# Fitting a minibinder to DNA polymerase III subunit tau

How do you cover a protein surface where oily and charged side chains sit side by side? Burying the oily ones is favorable, but taking water away from a charge is costly unless a polar partner replaces it. That is the problem at this largely helical site on DNA polymerase III subunit tau from Desulfovibrionaceae.

Here is the target: MTMHDDPLAALVGHEHAVKRLDAIAHDPPQSIVIEGGDADSRVALSLYWAMRLNCASGKHVCGECPACKQIGDLAYNDLLFFDGREGLIKVDMVRDQRGTWGQPPNGDGYRVTVFAEAQMFMTEAANALLKSLEEPRPGNVFVLSAPQRERLLDTLVSRSWVVTLAWPDVRSNPPEINEWTTALVNFWSSGRGWFEKTSAKGAVDKHLALQVVLGMQRELCEAMSGACSTPLSTTLANTHDLKSLRRIGLVLDQAQDALNTQVPVNPAMVLDWVATRMS

And here is our 93-residue starting binder: MELIIDMLMYHIDIIEKFFEDSKKNGDMKDIDFAVRMFERLEEDVKEMMKQDMSEEEKKLLERMKKRLKEIAKEIDEFMEKHKDKDDDDDDDN

Every structure and binding change we discuss is a computer's prediction, with nothing measured. Each round makes two substitutions in the baseline, the best binder so far.

## Round 1: D30W and D44S

We begin with two aspartates in the binder's second helix, whose partners are unknown because the starting design has no reliable placement on the target. With tryptophan and serine there, predicted binding is essentially unchanged. The placement stays uncertain, and we keep the starting design.

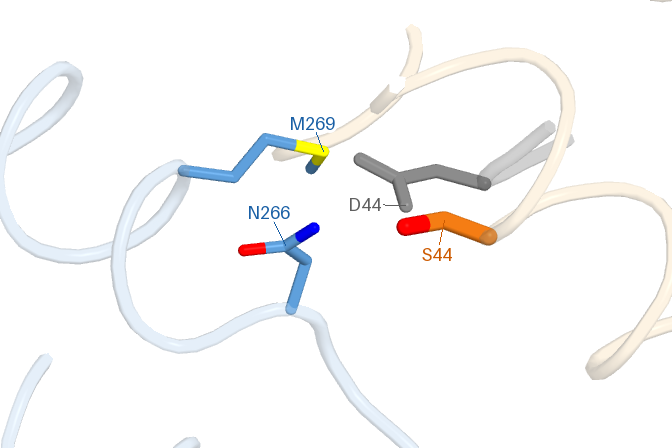
D44S near the target's Asn266 and Met269, with the old side chain gray, the new one orange and target residues blue. In every panel, a dashed line is a polar contact in that particular model; the text goes by what most predictions agree on, which may be fewer bonds.

## Round 2: M1S and F18L

Next come the binder's N-terminal Met1 and, in its first helix, Phe18, again without known partners. The modelled interaction gets stronger, making this our baseline. The binder now has a defined position: Leu18 rests against the target's Phe195, while Ser1 just grazes Val263. A smaller, more flexible leucine may fit better beside that ring, though either substitution could be responsible.

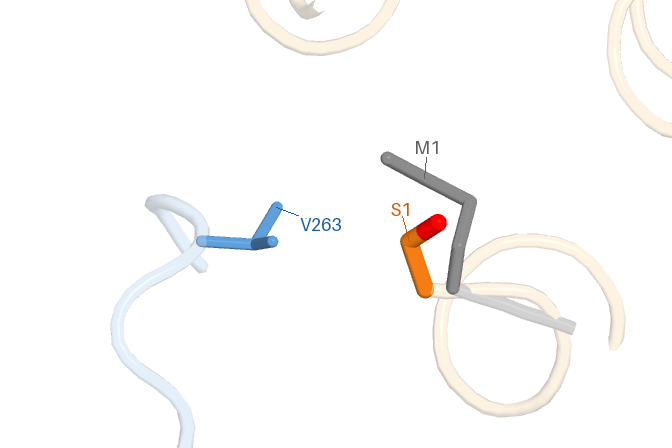
M1S beside the target's Val263.

## Round 3: L3N and R40A

The binder's Leu3 lies against the target's Gln254 and Ala258. Its Arg40, in the second helix, touches Ser199 and forms a salt bridge with Asp272. Replacing both is predicted to diminish binding sharply, and no dependable arrangement remains. Asparagine makes a hydrophobic contact polar and alanine removes a charge pair, so both plausibly hurt.

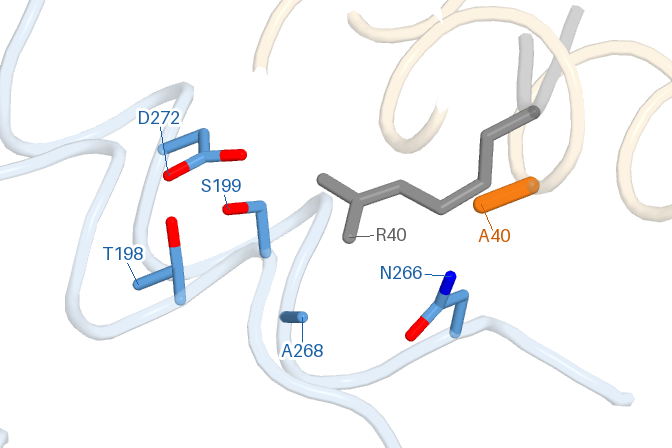
R40A with the target's Thr198, Ser199, Asn266, Ala268 and Asp272.

## Round 4: L3G and I4D

Now we change Leu3 together with its neighbor Ile4, which nestles against the target's Ala258, Thr261 and Val265. The modelled interaction gets much weaker, and the binder's position becomes uncertain. Glycine offers no side chain and favors helices poorly, while aspartate probably pays to bring a charge against this mostly nonpolar patch.

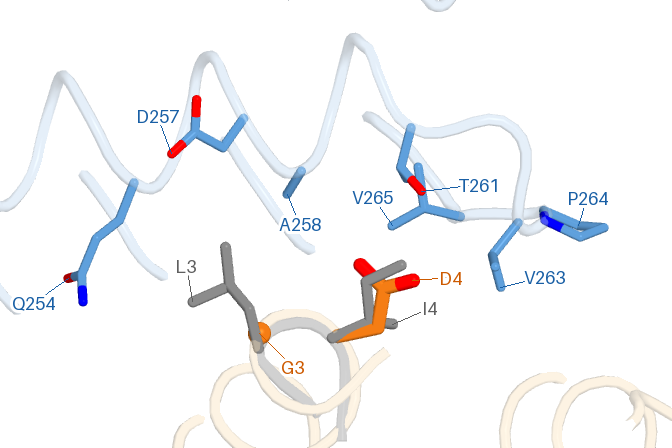
L3G and I4D laid onto the earlier design's pose, with target residues including Gln254, Ala258, Thr261 and Val265.

## Round 5: L3E and Q51W

This pair takes Leu3 from its place on Gln254 and Ala258, and changes the binder's loop residue Gln51, which touches the target's Pro264. Predicted binding drops steeply, leaving no trustworthy contacts to inspect. Glutamate may be a poor stand-in for leucine's hydrocarbon, especially near the target's Asp257, but the bulky tryptophan could also interfere.

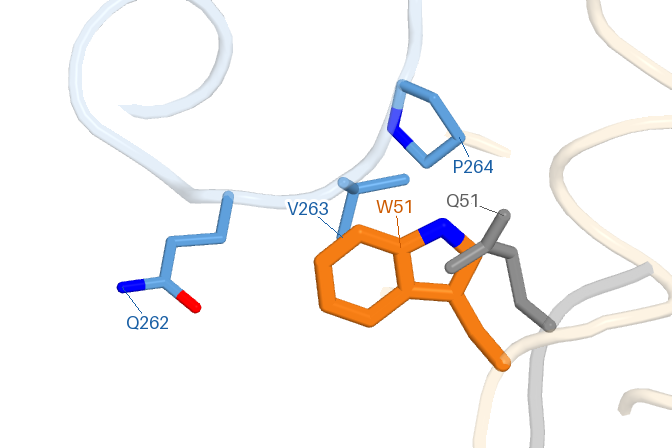
Q51W by the target's Gln262, Val263 and Pro264.

## Round 6: I14F and M48N

Ile14, in the binder's first helix, contacts the target's Phe195 and Thr276; Met48, in the second, covers Val263. The modelled interaction gets weaker, and the complex loses its defined arrangement. Perhaps a rigid ring cannot fit isoleucine's space, or the shorter, polar asparagine cannot cover a valine.

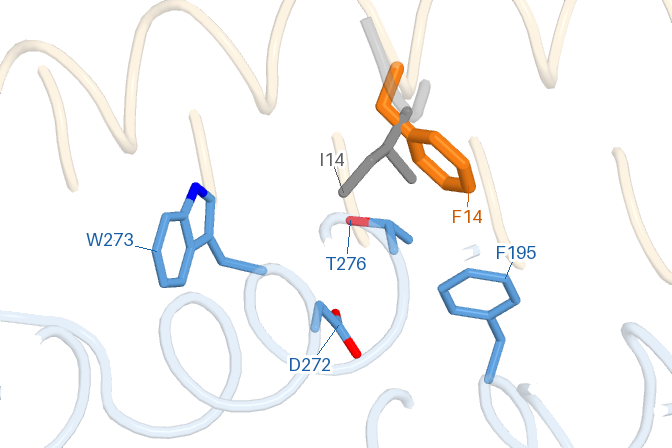
I14F among the target's Phe195, Asp272, Trp273 and Thr276.

## Round 7: I4V and I14P

Here both isoleucines change: Ile4 on the target's Ala258, Thr261 and Val265, and Ile14 on Phe195 and Thr276. The pair is predicted to diminish binding, with the placement again unresolved. Valine removes just one carbon, whereas proline breaks a helical hydrogen bond. That makes proline the likelier cause, although we cannot separate them.

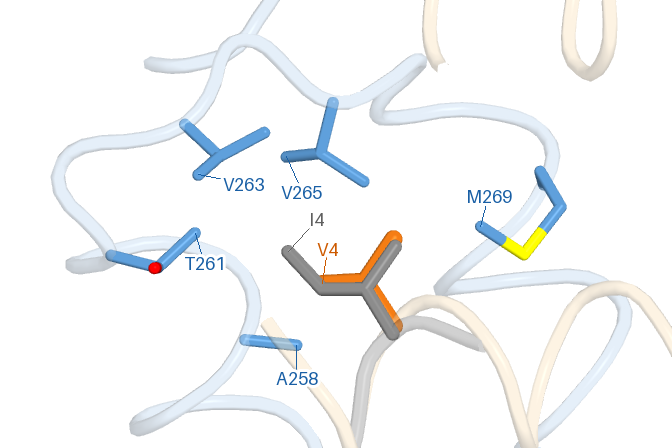
I4V near the target's Ala258, Thr261, Val263, Val265 and Met269.

## Round 8: L3A and M37D

We trim Leu3, the partner of the target's Gln254 and Ala258, and replace Met37, which reaches Phe195 from the binder's second helix. The result is a far weaker modelled interaction with no settled geometry. Alanine may be too short, and aspartate is ill suited to an aromatic face. Four different Leu3 replacements have now accompanied large losses, suggesting that this leucine matters, though each came with another substitution.

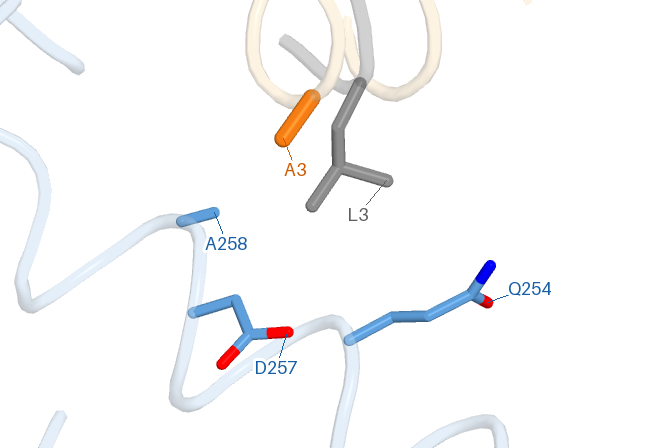
L3A laid onto the earlier design's pose, with the target's Gln254, Asp257 and Ala258.

## Round 9: Y10D and H11Y

In the binder's first helix, Tyr10 lies against the target's Trp273, Thr276 and Arg277. His11 touches Met269 and hydrogen-bonds to Asp272. These substitutions are predicted to boost binding, and we carry both forward.

Asp10 touches Trp273 and Arg277, adding a hydrogen bond to the first and a salt bridge to the second. Tyr11 keeps histidine's contacts. Elsewhere, the binder's Leu3 gains contact with Asp257 and its Met7 leaves Met269. The new polar pairings are an appealing explanation, but tyrosine may contribute too.

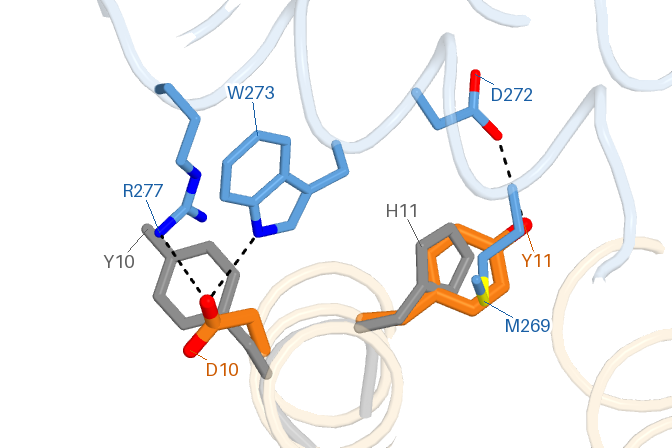
Y10D and H11Y with the target's Met269, Asp272, Trp273 and Arg277, the old binder laid onto the new pose.

## Round 10: L8V and F33W

The binder's Leu8, in the first helix, meets the target's Met269, and its Phe33, in the second, rests on Phe195 and Glu196. With valine and tryptophan, the modelled interaction gets much weaker.

Val8 still reaches Met269, but Trp33 trades both former partners for Gly191. The binder's Asp10 also loses its packing against Arg277, and Arg40 its packing against Asn266. The double ring may be too large for this spot, and valine's low helix propensity could add to the cost.

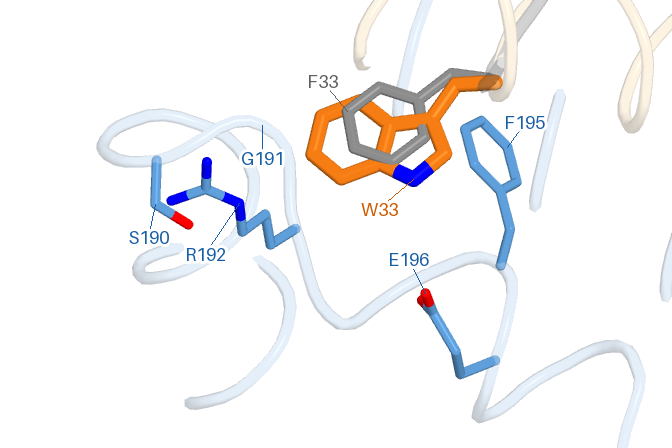
F33W near the target's Gly191, Phe195 and Glu196, the old binder laid onto the new pose.

## Round 11: D10E and L18I

These are conservative substitutions at the binder's Asp10, paired with the target's Trp273 and Arg277, and Leu18, resting on Phe195. Predicted binding falls. Glu10 retains the hydrogen bond and salt bridge but loses the close packing, Ile18 has no consistent target contact, and the binder's Arg40 slips off Asn266. Side-chain length and branching apparently matter even when the chemistry is preserved.

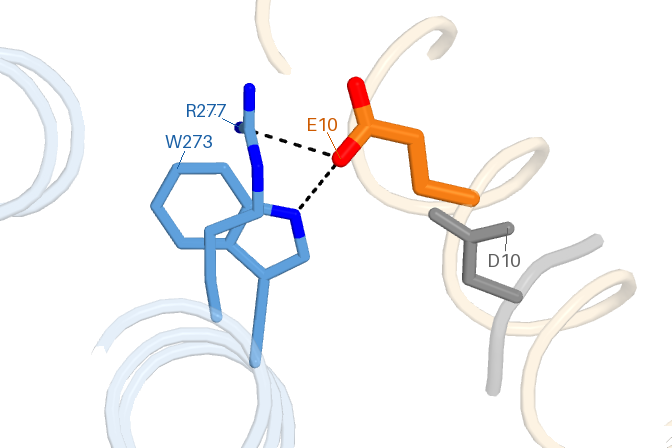
D10E with the target's Trp273 and Arg277.

## Round 12: L8M and F33Y

We return to Leu8, against the target's Met269, and Phe33, against Phe195 and Glu196. The modelled interaction gets far stronger, and this variant becomes the baseline.

Met8 and Tyr33 keep exactly the same partners, so the contacts alone do not explain the gain. Flexible methionine may fit more closely than leucine or valine, and tyrosine adds a hydroxyl without tryptophan's bulk. We cannot divide the credit.

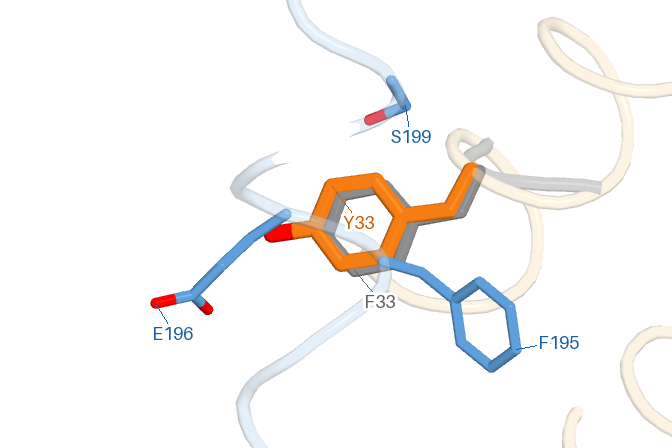
F33Y beside the target's Phe195, Glu196 and Ser199.

## Round 13: A72G and D84G

Ala72 in the binder's third helix and Asp84 in its tail make no lasting contact with the target. Predicted binding holds about level, so the baseline stays. Neither glycine engages the target, which fits the result, although the binder's Tyr33 and Arg40 both pick up contact with Ser199.

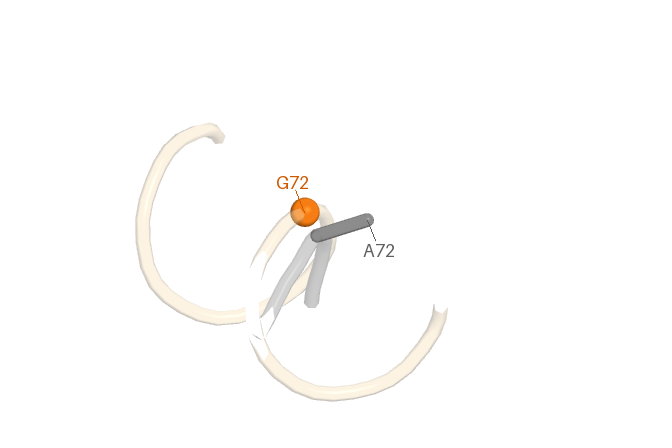
A72G, with no target residue close enough to draw.

## Round 14: K23E and D89V

Lys23 in the binder's first helix and Asp89 in its tail likewise lack steady target partners. This pair is predicted to diminish binding, and we leave it behind. The new residues also stay off the target, so contacts offer no explanation.

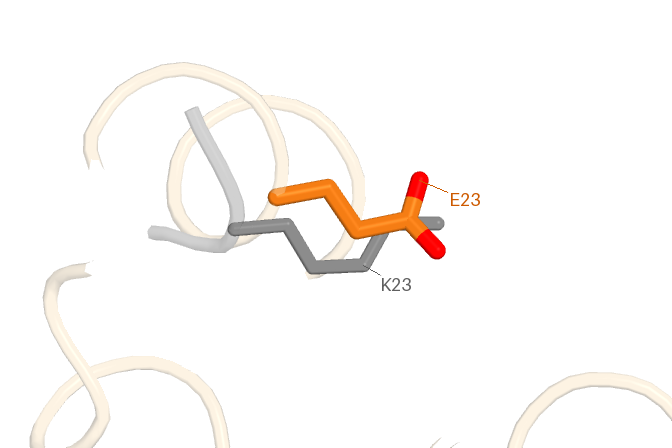
K23E, with no target residue near enough to show.

## What this target wants

The best design comes from round 12 and carries M1S, L8M, Y10D, H11Y, F18L and F33Y. Its modelled interaction is far stronger than the starting design's, with a well-defined interface.

Its sequence is: SELIIDMMMDYIDIIEKLFEDSKKNGDMKDIDYAVRMFERLEEDVKEMMKQDMSEEEKKLLERMKKRLKEIAKEIDEFMEKHKDKDDDDDDDN

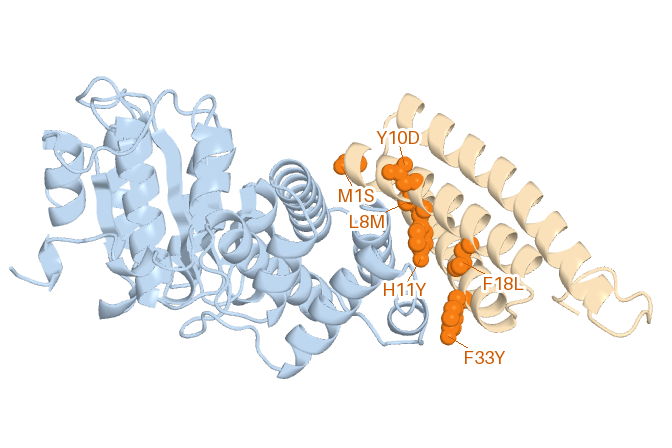
The final complex, with the target pale blue, the binder pale orange and side chains that differ from the start as orange spheres.

The predictions favor a hydrophobic first helix face. Keep the binder's Leu3 and Ile4 around the target's Ala258, Met7 against Trp273, and Met8 on Met269. Surround the target's Phe195 with aliphatic Ile14, Leu18 and Met37 and the single ring of Tyr33. At the target's Val263 and Pro264, the binder retains Met48 and Gln51.

They also favor well-matched polar groups: a short acid at binder position 10 for the target's Trp273 and Arg277, and an aromatic hydrogen-bond donor at 11 for Asp272. In the final model, the binder's Asp27 pairs with Arg192, Arg40 hydrogen-bonds to the backbone of Thr198, and Asp44 hydrogen-bonds to Asn266.

Because the substitutions came in pairs, individual preferences remain inferences. Still, the predictions argue against shrinking or adding charge to the hydrophobic contacts, putting proline in the first helix, or using bulky rings at 14 and a double ring at 33.